# A helical minibinder on a DUF397 domain

The surface this binder covers on its target, a DUF397 domain-containing protein from Streptosporangiaceae, runs from a set of strands across a helix to the C-terminal loop. It is rich in valines and aromatic rings, with charged side chains among them. The 90-residue minibinder meets it mainly through its second and third helices.

Target sequence: MDLNDELKEASWRKATKSSSNGGNCLEVAPLSGGRVGIRDTEAPDQAPYVVRAAVWDAFIDGAKKGEFDF

Starting binder: SRRRRVRNMIRYLRRALARLARYPGADQGQVRRMRRVLNRLERRLDTSRDPEWVQLIELIGRRMARKIAAAMNPDDAARVLATVRRILAQ

Computed backbone of the complex, before any changes:
């Protein structure tokens, strides 16, 4: 299954904690090989981003510390 | 390269944010938070050789551009969104 097919079949879930203001509508999905798909539902014409679990974990650590809050 | 385009987007967002900060009644707290995030993004871009981090920085920057534009008048908002799109497409 190629990446485009995997993204179409992925289990996308809303990242809900920071979404109350409408500007934080990210969805995430687990992918094969421990990767994570990330998409912005406010920009549906943009291809999803795909990152390795280690990069995702580092990003989430920074987000929990408030490094990307604006 | 994508890295260069993303750095140019960050530089432009600093200018857009400076313009927003001069609006009467602008939320200076939000402007300061956005500026701090841009500083962190640029530092991460400069210190990481991981191309996937460049993608995440691009994602955050596109979301910030929409937030900045949402606080501007229609002409400025359109200019911000179009400029970021152009920078990232070059």
């Amino acid at each position: 299954m190629d990446l485009n097919d995997e993204l179409k079949e992925a289990s996308w879930r809303k990242a809900t904690k920071s979404s109350s203001n409408g500007g934080n509508c990210l969805e995430v999905a687990p992918l094969s090989g421990g990767r994570v798909g990330i998409r912005d539902t406010e920009a549906p014409d943009q291809a999803p981003y795909v990152v390795r679990a280690a990069v995702w974990d580092a990003f989430i650590d920074g987000a929990k510390k408030g490094e990307f809050d604006f | 390269s994508r890295r260069r385009r993303v750095r140019n987007m960050i530089r432009y967002l600093r200018r857009a944010l400076a313009r927003l900060a001069r609006y009467p009644g602008a939320d200076q707290g939000q402007v300061r938070r956005m500026r701090r995030v841009l500083n962190r993004l640029e530092r991460r871009l400069d210190t990481s050789r991981d191309p996937e981090w460049v993608q995440l920085i691009e994602l955050i920057g596109r979301r910030m551009a929409r937030k900045i534009a949402a606080a501007m008048n229609p002409d400025d908002a359109a200019r911000v969104l179009a400029t970021v799109r152009r920078i990232l497409a070059q």

All structures and outcomes here are computed from predicted complexes and their interfaces, not measured. Each mutant is made from, and compared with, the reference: the best design so far, initially the starting binder. Target residues are always labelled as such; all others are the binder's.

## Helix 3 against the target's strands and helix

The first edit is Q55→G, at a helix 3 glutamine that rests against target Y49, on a strand. All told, the mutant is predicted to bind about as well as the reference, which stays. Glycine only grazes the tyrosine, suggesting that the glutamine's contact is worth little.

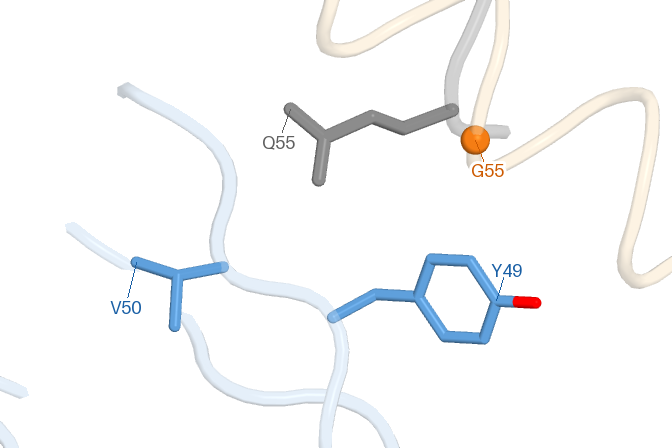
Q55→G beside target Y49 and V50, with the old side chain gray, the new one orange and target residues blue. The close-ups each come from a single predicted structure, whose polar contacts are dashed; a bond that most other predictions lack is treated as absent in the text.

Q55→M replaces the same glutamine beside target Y49. The modelled interaction is essentially preserved, and the reference stands. Methionine lies against the ring too, with no evident benefit from its flexible, nonpolar chain.

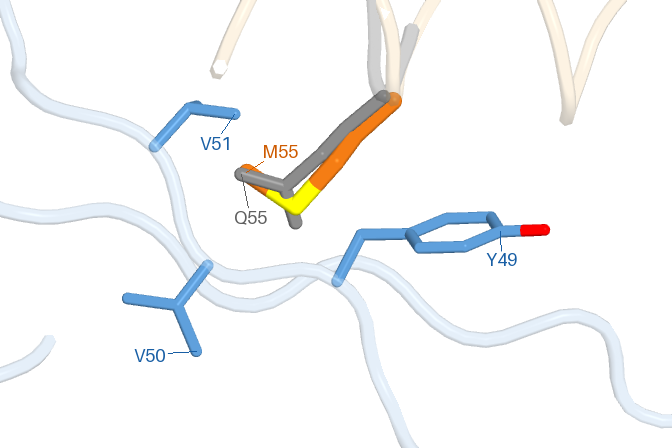
Q55→M with target Y49, V50 and V51.

E52→F and I60→Y come together. E52 touches target V51, R52 and V55, making both a salt bridge and a backbone hydrogen bond to that arginine; I60 sits against target F59 and F68. Modelled with the target, this is seemingly a far weaker binder. No reliable pose emerges, so lost charge pairing and crowding by the rings are only possibilities.

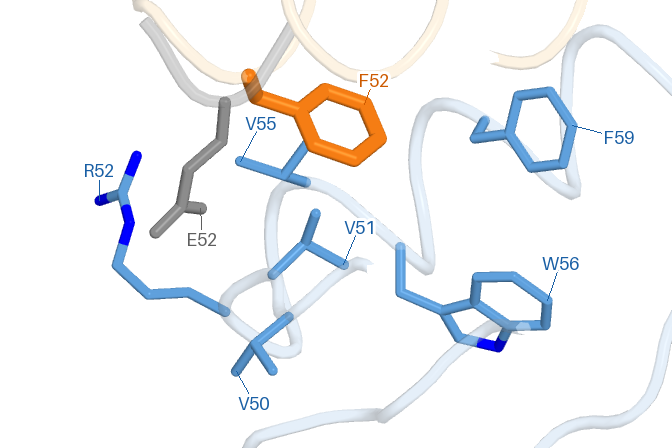
E52→F, laid onto the reference pose, with target V50, V51, R52, V55, W56 and F59.

L56→K changes a leucine that contacts target V51 and F59. The mutant is predicted to bind far more weakly. It cannot be placed with confidence, plausibly because a charged amine is costly to bury among nonpolar side chains.

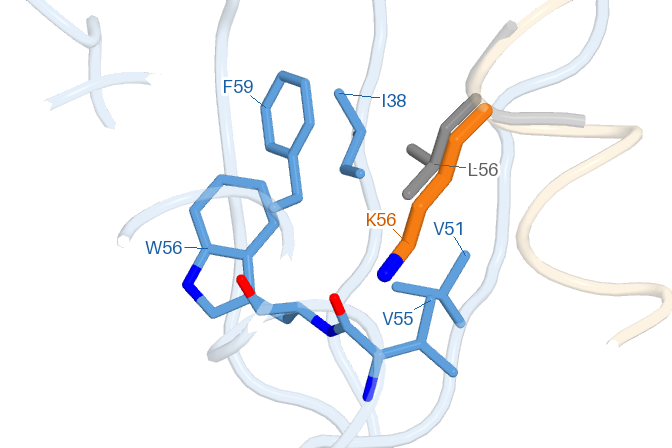
L56→K, laid onto the reference pose, with target I38, V51, V55, W56 and F59.

The next mutant pairs L17→T, in helix 1 and without lasting target contact, with Q55→L, against target Y49. The computed interaction is strengthened, and both edits enter the reference. T17 makes no steady contact either, while L55 keeps the tyrosine contact. A branched, helix-favoring hydrophobe may suit that ring, though this mutant does not separate the two edits.

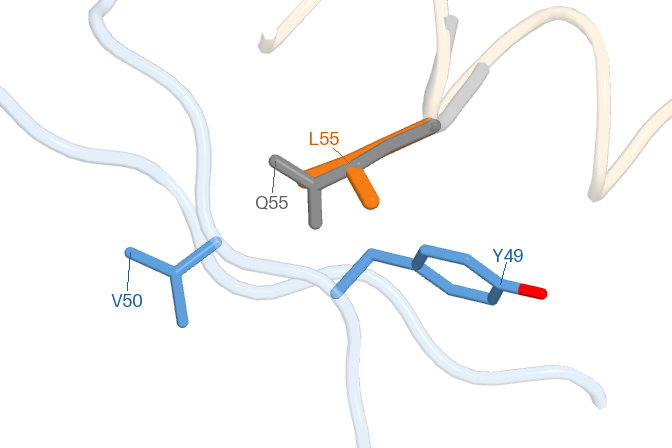
Q55→L with target Y49 and V50.

## Along the face of helix 3

M64→F alters a methionine that leans on F70, the target's last residue. In the model, this is seemingly a weaker binder. F64 still meets that ring, and R40 and R66 gain polar contacts, but W53 loses target F68. The rigid side chain may disturb how the target's tail is seated.

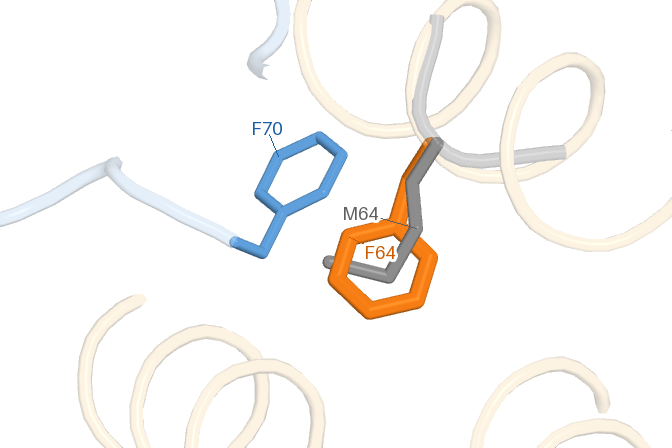
M64→F with target F70.

L55→M and L56→F change neighbors, the first touching target Y49, the second target V51 and F59. All told, the mutant is expected to bind more weakly. M55 keeps its partner and F56 additionally reaches target I38, V55 and W56, yet E58 loses its hydrogen bond and packing with target Y49. Perhaps the larger ring shifts the helix, though either edit could contribute.

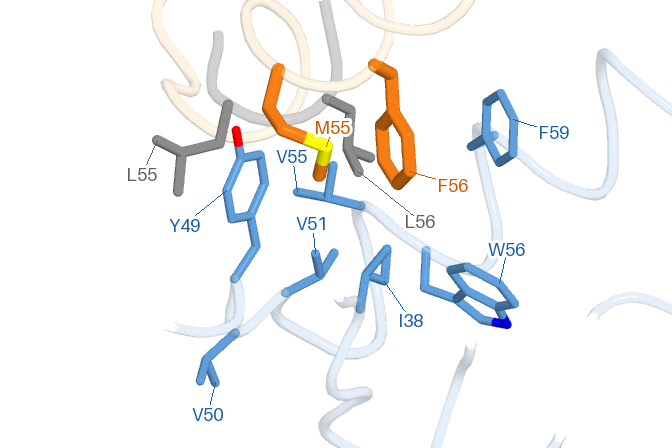
L56→F and L55→M with target I38, Y49, V50, V51, V55, W56 and F59.

L55→N changes only the leucine on target Y49. The predicted interaction is weakened. Asparagine still reaches the tyrosine, but it is polar and a poor helix former, which supports the idea that leucine itself is useful here.

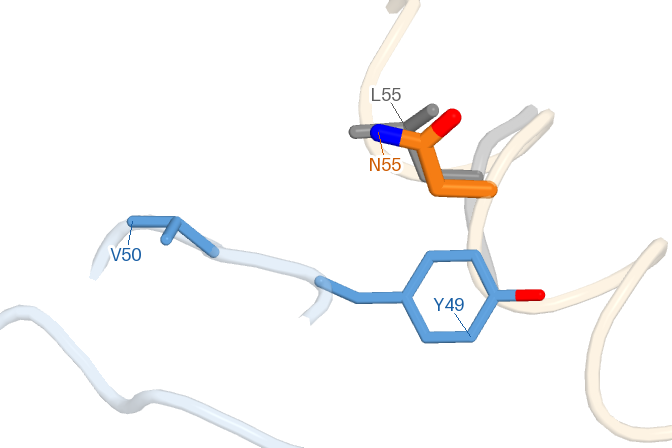
L55→N with target Y49 and V50.

## Helix 2 and the target's C-terminal loop

R33→W replaces a helix 2 arginine that, in the reference, lies against target F70. Modelled in complex, the mutant appears a far weaker binder. There is no trustworthy pose, so contacts cannot explain the loss.

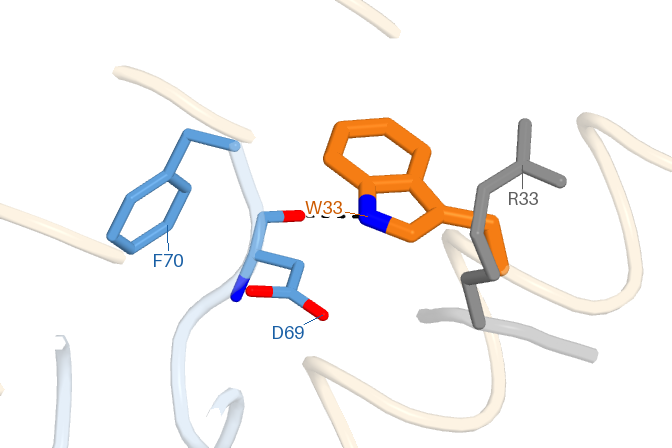
R33→W with target D69 and F70.

Two turns along, R40→F replaces an arginine resting on target E67. This mutant is predicted to bind far more weakly. F40 touches target E67 and F68, so contact persists; the likely trouble is a nonpolar ring where a positive, hydrogen-bonding group complemented the glutamate.

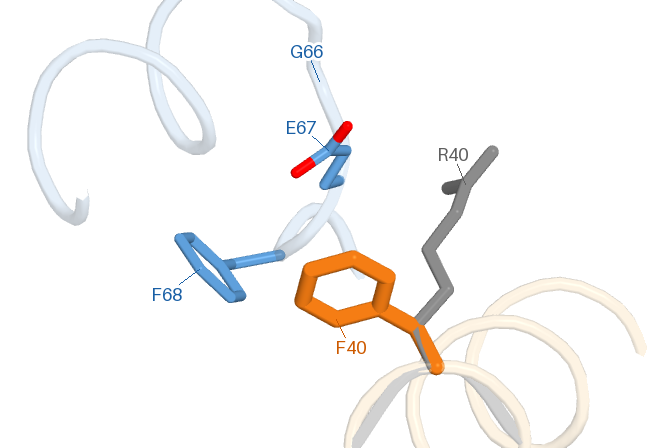
R40→F with target G66, E67 and F68.

## The polar contacts of helix 3

R62→V changes an arginine that reaches target Q46, in a loop. The computed interaction is weakened. Valine scarcely brushes target D40, and neighboring R63 loses its salt bridge to that aspartate. A short, β-branched side chain probably lacks the reach and polarity for this spot.

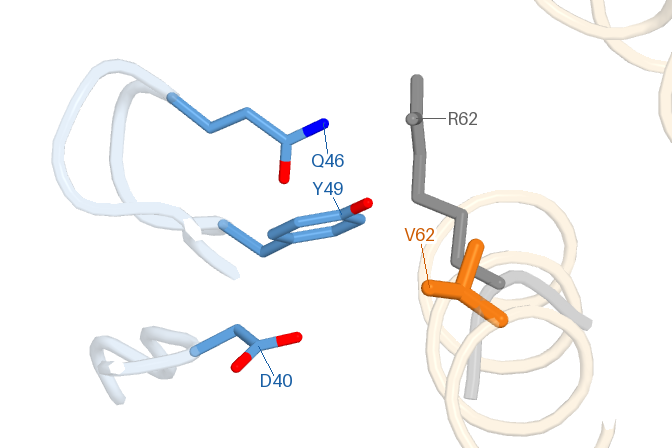
R62→V with target D40, Q46 and Y49.

E52→D shortens the acid that touches target V51 and V55 and pairs with target R52. Modelled with the target, this is seemingly a stronger binder, and it becomes the reference. D52 keeps the salt bridge and backbone hydrogen bond. Elsewhere, L56 gains target W56, and R40 gains a salt bridge and a backbone hydrogen bond to target E67. The shorter link may let both helices settle more snugly.

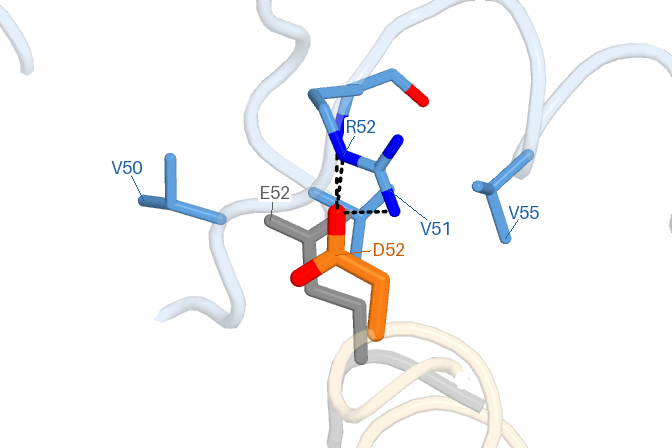
E52→D with target V50, V51, R52 and V55.

## Around target F59 and F68

R40→K comes with W53→I. R40 bonds to target E67 and touches target F68, while W53 spans target V55, A58, F59 and F68. All told, predicted binding is weaker. Lysine hardly reaches the glutamate, and isoleucine retains only the valine. Losing either the guanidinium's hydrogen bonding or the indole's breadth could account for it.

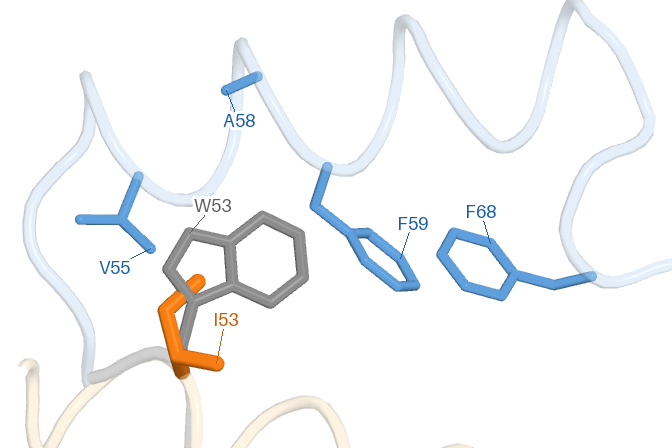
W53→I with target V55, A58, F59 and F68.

R40→N and L41→Y alter that same arginine at target E67 and the adjacent leucine on target F68. The modelled interaction is greatly weakened. N40 keeps the backbone hydrogen bond but has no salt bridge; Y41 stays on target F68, while I60 loses it. Missing charge and added bulk are both plausible causes.

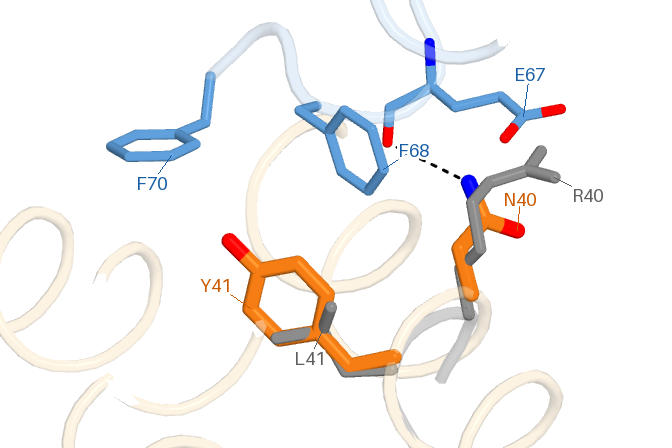
R40→N and L41→Y with target E67, F68 and F70.

L55→P is paired with I60→M. L55 now contacts target Y49 and V51, and I60 target F59 and F68. In the model, this looks a far weaker binder. Proline only skims the strand, M60 and W53 lose target F68, and L56 loses target V51 and V55. Proline, lacking a backbone NH, may distort helix 3, although methionine's share is unknown.

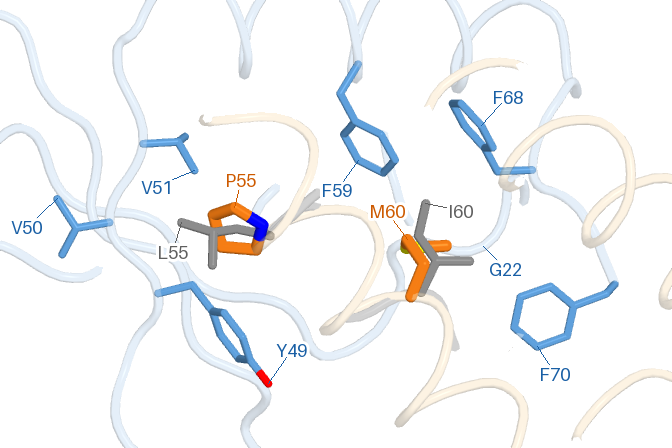
I60→M and L55→P with target G22, Y49, V50, V51, F59, F68 and F70.

## The target's loops

R63→L replaces a helix 3 arginine lying against target N24 and L26. The mutant is predicted to bind much as before, so the reference is unchanged. Leucine keeps target L26, and R66 picks up a salt bridge to target E42. The charge at position 63 seems dispensable in this setting.

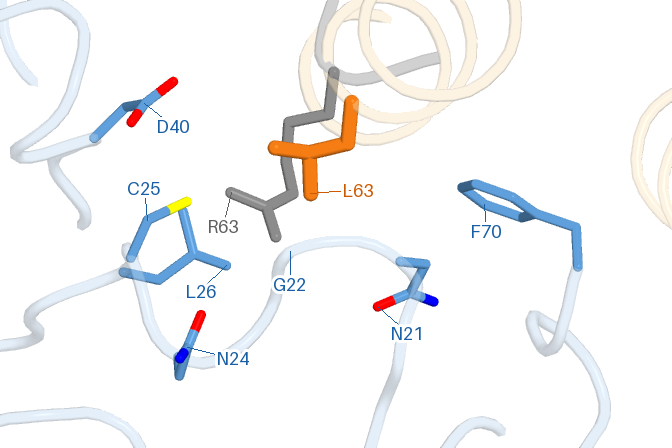
R63→L with target N21, G22, N24, C25, L26, D40 and F70.

R33→E reverses the charge of the helix 2 residue on target F70. The computed interaction is weakened. Glutamate makes only glancing contact with target D69 and F70; R40 loses its backbone hydrogen bond, and L56 loses target W56. Repulsion from the acidic tail is a reasonable explanation, and tryptophan also removed the positive charge here.

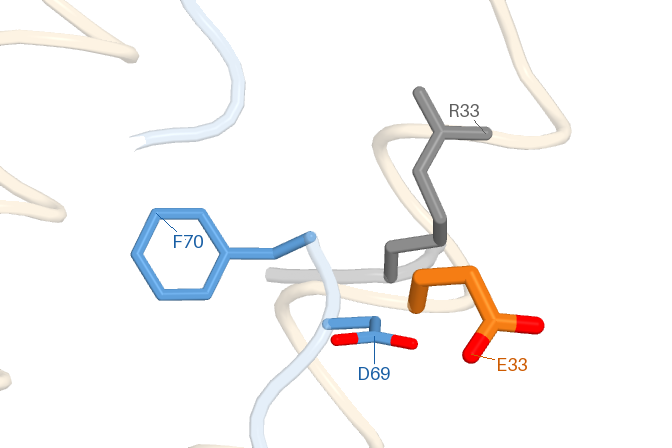
R33→E with target D69 and F70.

## Beside the strand carrying target Y49

L55→M and I60→V change the leucine on target Y49 and V51 and the isoleucine on target F59 and F68. Modelled in complex, the mutant is seemingly no different as a binder, and neither edit is kept. Both new side chains retain those partners, although R40 loses its salt bridge and W53 loses target F68. This conservative pair appears to preserve enough nonpolar packing.

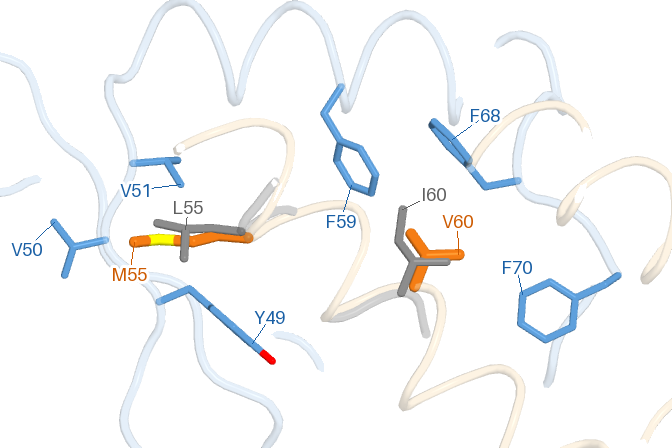
L55→M and I60→V with target Y49, V50, V51, F59, F68 and F70.

D52→W and L59→Y replace the aspartate paired with target R52 and a leucine against target L26 and Y49. All told, the mutant is predicted to bind far more weakly. Y59 keeps both partners. W52 spreads over target V50, V51, R52 and V55 without the salt bridge or hydrogen bond, and L55 and L56 shed contacts. Packing probably cannot replace the acid's polar bonds, though neither aromatic edit at position 52 is tested alone.

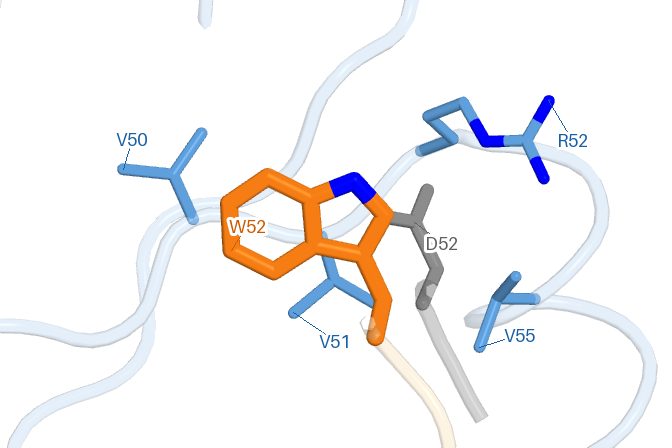
D52→W with target V50, V51, R52 and V55.

## The whole interface

The best design carries L17→T, E52→D and Q55→L. It is predicted to bind far better than the start, with a confidently modelled interface.

Final binder: SRRRRVRNMIRYLRRATARLARYPGADQGQVRRMRRVLNRLERRLDTSRDPDWVLLIELIGRRMARKIAAAMNPDDAARVLATVRRILAQ

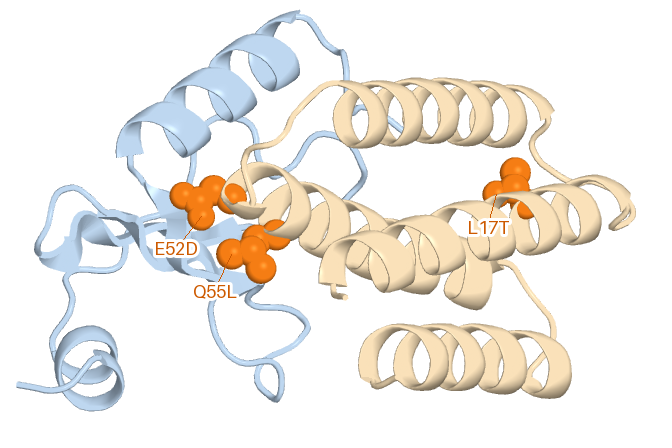
The final complex, with the target pale blue, the binder pale orange and side chains that differ from the start as orange spheres.

The predictions favor a nonpolar helix 3 face over the target's strands and helix: a broad tryptophan at 53, leucines at 55, 56 and 59, and a β-branched aliphatic residue at 60. M34, V37, L41 and M64 extend that face over target F68 and F70. Around it, they favor complementary polar groups: aspartate at 52 for target R52, arginines at 33 and 40 beside the acidic tail, and arginine at 62 near target Q46 and Y49. Position 63 accepts leucine as readily as arginine.

They argue against lysine at 56, asparagine or probably proline at 55, and stripping the charge from 33, 40, 52 or 62. Every mutant that introduces an aromatic ring, alone or with another edit, is predicted to bind more weakly, even where the ring touches more of the target.